# Binding a Sphingobacterium protein along the edge of a strand

A strand at a protein's surface poses a double chemical problem. Its backbone offers hydrogen bonds that require a partner in register, while the nonpolar side chains around it require a matching shape. Our target, an HTH cro/C1-type domain-containing protein from Sphingobacterium, presents such a strand beside a helix, and our binder is a 79-residue miniprotein.

Target sequence: MKEPIGIVIKDSIRQSGMTQEDFANDMGMTLRNLANLFGKEHIPMEQLARASKIMKRDFITEYVEWLHEKTPEIKEYENFLHKENLGYDQNYRIDGDGEKPELISIALNVKGSMESVSANLSELISVVKREAENRGFKLA

Starting binder: SRRLLRIIVNVEVEEGRNRFVIQMARLPDGSDNVLVRLVIRVGDGEPEVYYFLFPASEADEKIDRIVKFAVRRLRELMQ

The predicted pose of the binder on its target:
Amino acid sequence: MKEPIGIVIKDSIRQSGMTQEDFANDMGMTLRNLANLFGKEHIPMEQLARASKIMKRDFITEYVEWLHEKTPEIKEYENFLHKENLGYDQNYRIDGDGEKPELISIALNVKGSMESVSANLSELISVVKREAENRGFKLA
Amino acid sequence: SRRLLRIIVNVEVEEGRNRFVIQMARLPDGSDNVLVRLVIRVGDGEPEVYYFLFPASEADEKIDRIVKFAVRRLRELMQ
């Protein structure tokens, strides 16, 4: 069973014999921030790369493997994200019985202040989803 | 009916030369999972990139938390 990445890093430091203080200094962070990092399930890719160099251990791959264990189907999805094209969905266009479904893609392009986006985004998305279902669409 | 709707959400928040972008959509395999990519950039610095994966049933809560995190993190990096 894979563990969340923060715990994996913490255990790696302990097993290496490096002090947490030395690791924090090499990461360019305080011990307080390092303690917070140990509780995280998601860490910026740049920080994962830096930690991997310090510990000589590929934490990026371990994080991806943990994601795959949580969602076994995710291997296909990495290519989806790496293309930075969330609007493209060719993988979903072929129906299991050979009929091609009618697929409509829409983009909600939202630009706003931090305050407006924080206050309203979740509800806006919910409204769009509800209206689509009312009109007989199955959400993909 | 075989009418499928894919909703792609692209969010951009800017403050001067600093911004975050959130991109999210349900995965294209019929699962109930939502995949989120968050990019945070201060000026011309290296961007921070995060990925989140969660069931659509948790989306309202998770979207709110991700936006709050993005706001807090962007402000921290601007200091």

The binder's first strand pairs with the target's backbone from E102 to G112, and its helix lies against the target helix bearing M114, L121 and I125. All structures and binding outcomes here are computed, and none has been tested by experiment. Each trial makes a mutation in the binder and compares the result with the best design so far.

## The binder's sheet and a loop

Q: By your best estimate, does V21E, in the second strand, strengthen, weaken or preserve binding?

A: It strengthens it, by this prediction, and V21E is carried forward. Neither valine nor glutamate holds a lasting contact with the target. Elsewhere, binder L5 gains target A132 and binder I7 loses target I106, among other exchanges, but these do not explain the gain.

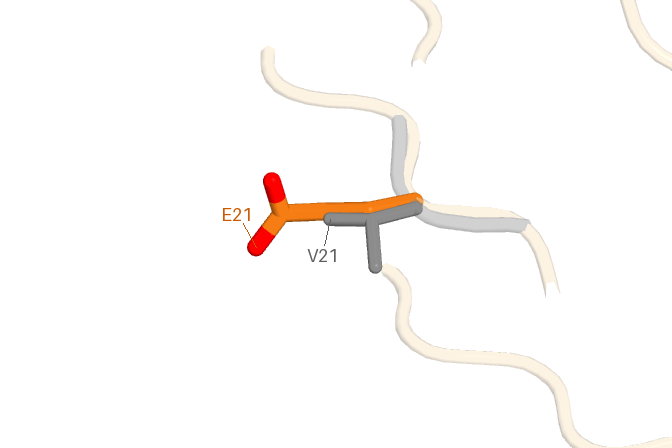
V21E, with no target residue near enough to draw; close-ups show the old side chain in gray, the new in orange and target residues in blue. Here and below, any dashes link polar atoms that lie close in one sampled model; the text goes by what most predictions agree on, which may be fewer bonds.

Q: Is the N10S variant, altered in the first strand, a worse binder than the best design so far?

A: Yes, it is predicted to be worse, so N10 stays. Serine keeps the backbone hydrogen bonds to target L108 and V110 but loses the asparagine's bond to target N109. The shorter side chain probably cannot reach that partner.

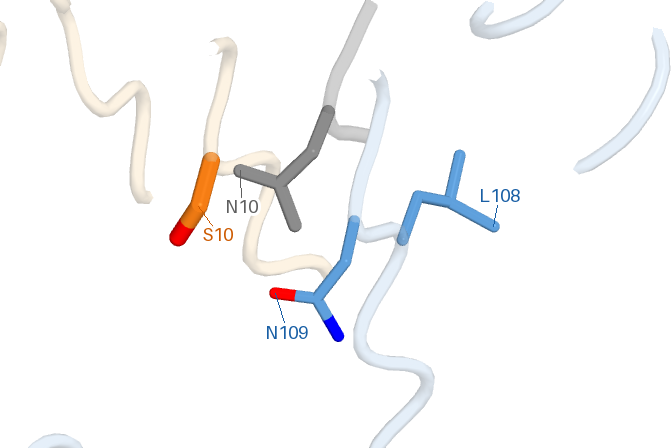
N10S, with target L108 and N109.

Q: Does the loop mutation D29G raise binding?

A: It doesn't; predicted binding is flat, and D29 stays. The aspartate has no regular partner, and glycine only grazes target I94 as the binder repositions. Little seems to depend on this side chain.

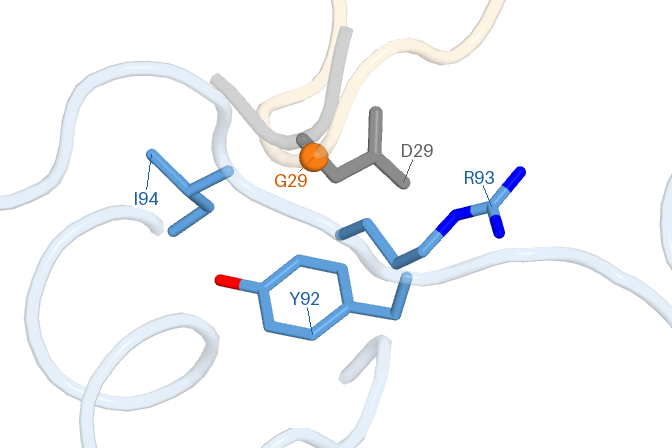
D29G, with target Y92, R93 and I94.

## Around the target's M114

Q: Should V71F, in the binder's helix, go into an affinity-maturation round?

A: Yes; it is predicted to boost binding and joins V21E in the best design so far. Valine touches target M114 and S118. With the binder somewhat resettled, phenylalanine keeps both and also reaches target V117 and L121. The larger ring plausibly covers nonpolar surface on the target helix that valine is too small to fill.

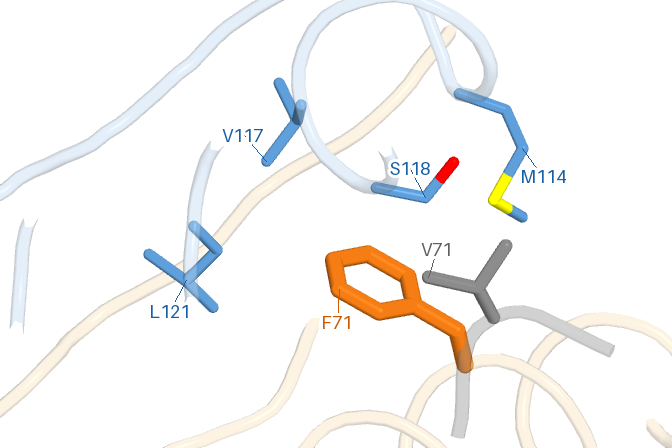
V71F, with target M114, V117, S118 and L121.

Q: What would you expect of E14H, in the loop after the first strand: stronger, weaker or unchanged binding?

A: Much weaker, by this estimate, so E14 stays. The glutamate residue lies against target S113 and M114 and hydrogen-bonds to the backbone of G112 and M114. With histidine, no reliable bound arrangement emerges, so there are no new contacts to inspect. Perhaps a ring fits poorly at the start of the target helix, where backbone amides often welcome an acidic group.

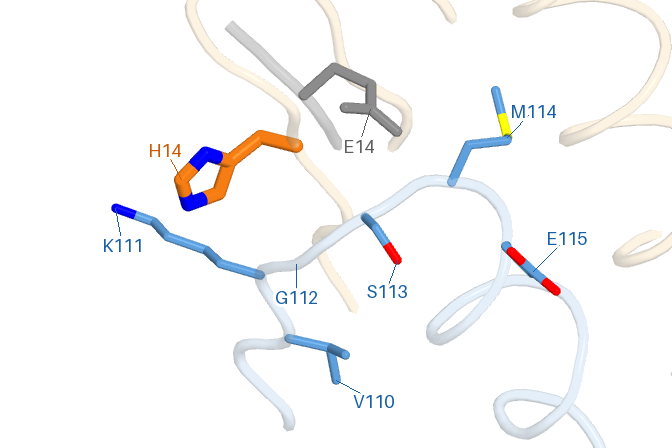
E14H laid onto the earlier design's pose, with target V110 through E115.

## Across the binder's sheet and helix

Q: Does R37S, in the third strand, make a worse binder than the best design so far?

A: No, the two are predicted to be equivalent, and R37 stays. Neither arginine nor serine engages the target consistently. The binder moves and its M24 meets target L139, with no evident benefit.

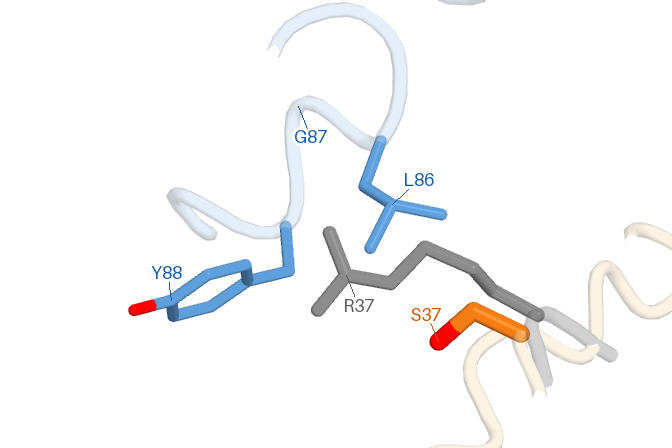
R37S, with target L86, G87 and Y88.

Q: Can you say whether E12Q, in the first strand, raises binding?

A: It doesn't; it lowers predicted binding, and E12 is retained. Glutamine keeps the backbone bonds to target V110 and G112 and still rests against K111. Nearby, binder V13 loses target S113 and V117, and binder E14 no longer leans on target M114. The negative charge may help hold this segment beside the lysine, although no salt bridge is seen.

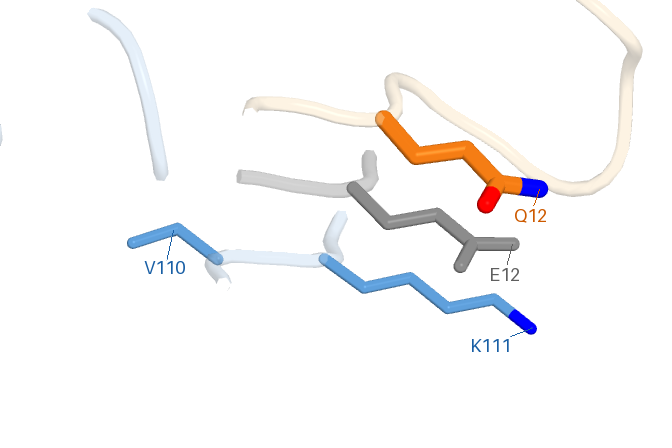
E12Q, with target V110 and K111.

Q: Does R37V, back in the third strand, belong in affinity maturation?

A: It is optional; predicted binding seems unaffected, and we keep arginine. Valine generally suits strands, but it finds no stable target partner either. The binder's placement changes and its R2 picks up target P101, to no apparent advantage.

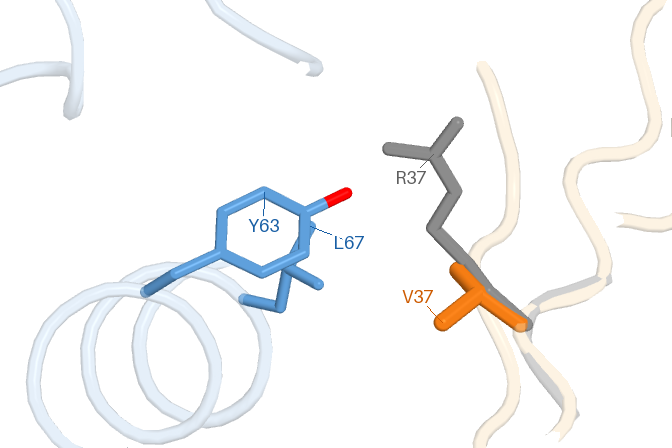
R37V, with target Y63 and L67.

Q: Would R37Q strengthen, weaken or preserve binding?

A: It preserves it, by this estimate, and is not adopted. Glutamine also stays clear of lasting contact, while binder V13 slips away from target S113. Charged, polar and nonpolar residues fare alike at position 37, which suggests that the target makes little use of it.

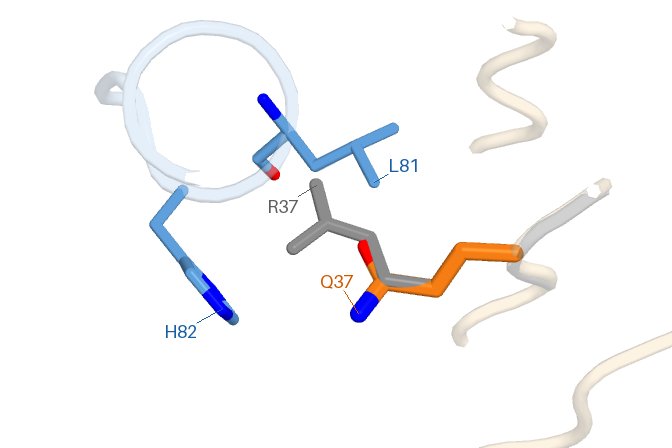
R37Q, with target L81 and H82.

Q: Is the helix variant F69Y worse at binding than the best design so far?

A: No, it is modelled as equivalent, and F69 remains. Neither ring has a persistent target contact, so the added hydroxyl presumably has nothing to bond with across the interface. A change in placement brings binder L4 against target Y92 without altering the outcome.

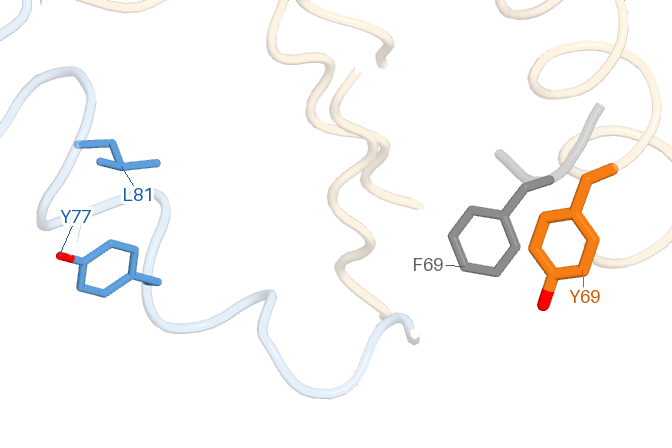
F69Y, with target Y77 and L81.

## The binder's second strand, helix and a loop

Q: Does M24P, in the second strand, raise binding?

A: It does, in the prediction, and is carried forward with V21E/V71F. Methionine only brushes target I125 and L139, whereas proline nestles against Y92 and L139. As the binder reseats, its I22 gains target L139 and its D32 gains target A140, though its E14 loses the backbone bond to target G112. Proline often disrupts strands, but here its compact, rigid ring may allow a closer nonpolar fit.

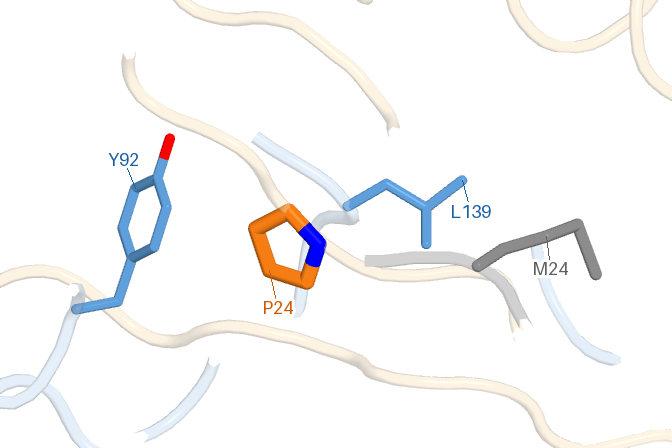
M24P, with target Y92 and L139.

Q: Should the neighbouring mutation Q23S be taken into affinity maturation?

A: That is optional; modelled binding hardly changes, and Q23 stays. Glutamine skims target L139, and serine gives up even that as the binder moves. So faint a contact probably contributes little.

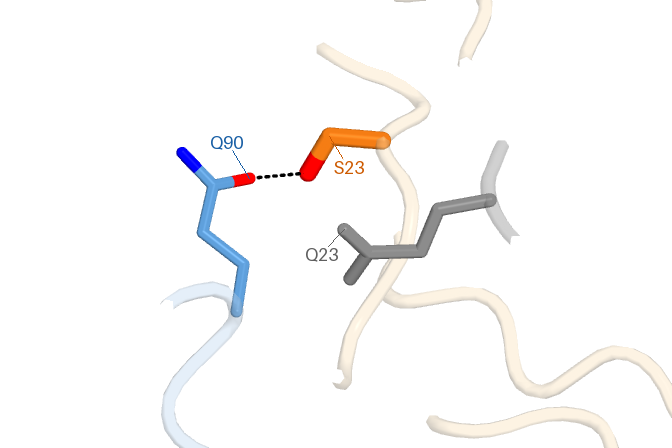
Q23S, with target Q90.

Q: What is your estimate for K68P, in the helix: does it strengthen, weaken or preserve binding?

A: It weakens it, by this prediction, so K68 stays. Neither residue has a regular target partner, yet contacts rearrange along the first strand. Despite some gains there, binder L5 loses target F137 and K138, and binder R6 loses its hydrogen bond to target S105. Proline lacks the backbone amide hydrogen a helix needs, so it may distort the binder and disturb the interface indirectly.

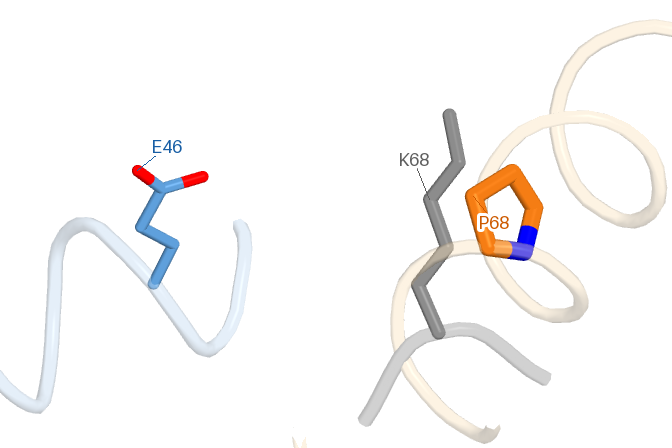
K68P, with target E46.

Q: Is the loop variant G45E a poorer binder than the best design so far?

A: No, its computed binding is equivalent, and G45 remains. Neither glycine nor glutamate maintains contact with the target, so the new charge seems to go unused. The binder adjusts and its Y51 leaves target L81 at no clear cost.

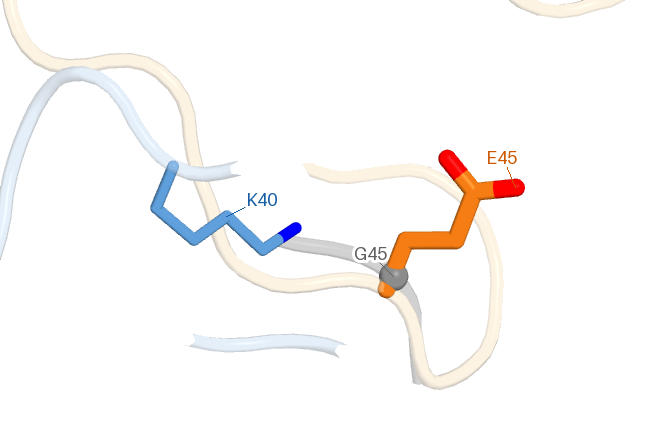
G45E, with target K40.

## The binder's first strand

Q: Does R3V raise binding?

A: It doesn't; it lowers predicted binding sharply, and R3 is retained. Arginine forms a salt bridge with target E102, hydrogen-bonds to the backbone of R135, lies on F137 and pairs its own backbone with K138. In the repositioned binder, valine touches only target I104 and F137. Arginine's reach and charge probably tie the target's strand to its terminal loop in a way that a short hydrocarbon cannot.

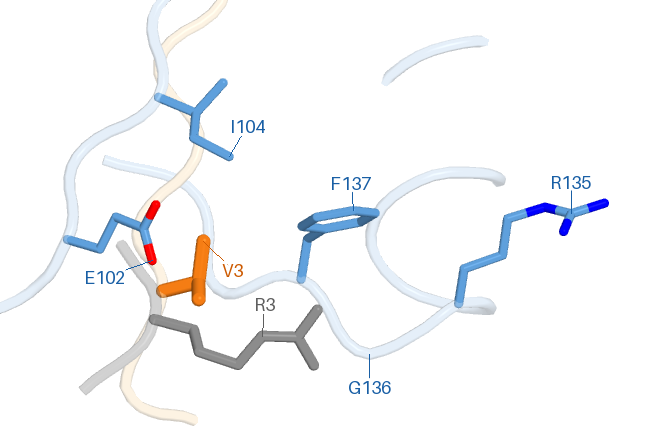
R3V, with target E102, I104, R135, G136 and F137.

Q: Would you put V9W into affinity maturation?

A: No; it is predicted to undermine binding badly, so V9 stays. Valine sits among target L108, L121 and I125. Tryptophan keeps L108 and I125, loses L121 and reaches V110, L124 and V128. The binder is displaced, its R3 losing the salt bridge to target E102 and its L5 losing target A132 and K138. The bulky ring probably overfills this space, so touching more residues need not mean fitting better.

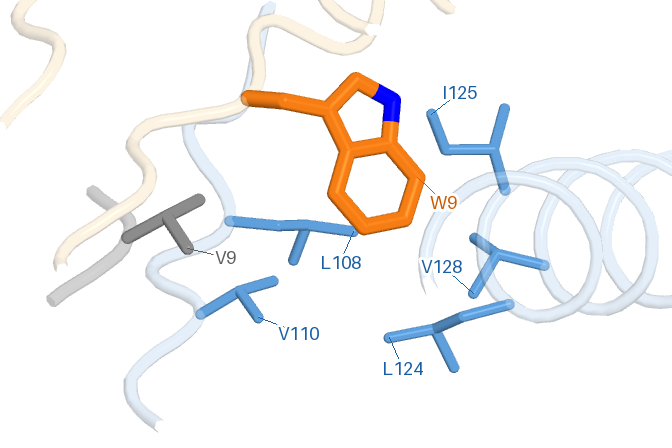
V9W, with target L108, V110, L124, I125 and V128.

Q: Do you expect L5F to strengthen, weaken or preserve binding?

A: It preserves it, by this estimate, and L5 is kept. Leucine lies among target I104, I106, A132 and F137 through L139. Phenylalanine trades I106 for K129 and E133 and adds a backbone bond to A140. Meanwhile binder R6 loses target S105 and binder I7 loses target K129, so gains and losses may cancel.

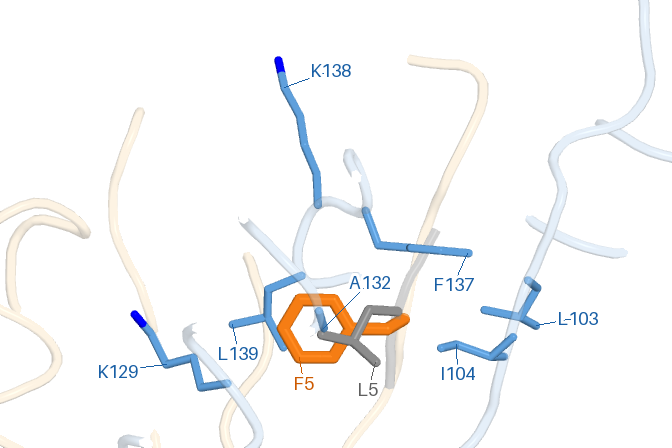
L5F, with target L103, I104, K129, A132, F137, K138 and L139.

## What the target asks of a binder

The best design overall is V21E/M24P/V71F, with a confidently modelled interface and far better predicted binding than the start.

Final binder: SRRLLRIIVNVEVEEGRNRFEIQPARLPDGSDNVLVRLVIRVGDGEPEVYYFLFPASEADEKIDRIVKFAFRRLRELMQ

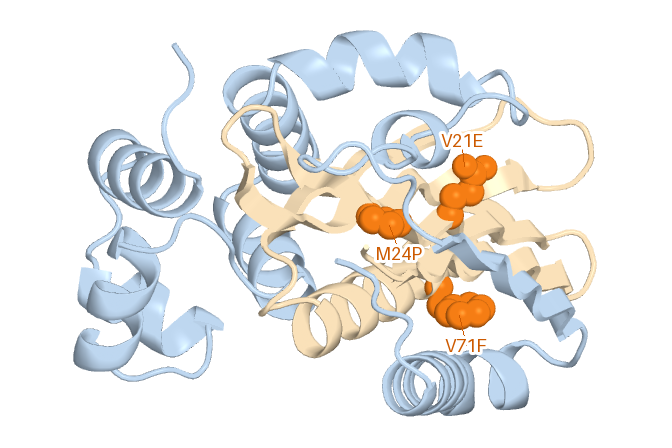
The final complex, with the target pale blue, the binder pale orange and the side chains that differ from the start as orange spheres.

The predictions favor a first strand paired with the target's backbone and held by particular side chains. These are arginine at binder position 3 for target E102 and the R135 backbone, asparagine at 10 for target N109, and glutamate at 12 beside target K111. Glutamate is also strongly preferred to histidine at binder position 14, although it holds no steady contact in the final complex.

Among nonpolar residues, the predictions favor a size matched to each site. Binder position 9 suits a small valine between the target's strand and helix, while 5 accepts leucine or phenylalanine. Position 71 benefits from an aromatic ring against target M114, V117 and L121, and 24 from proline against target Y92 and L139. Glutamate at binder position 21 helps for reasons the contacts leave open, while the changes tried at 23, 29, 37, 45 and 69 matter little.

The predictions argue against shortening or neutralizing the first strand's polar anchors, crowding position 9 with tryptophan, or putting proline into the binder's helix at 68.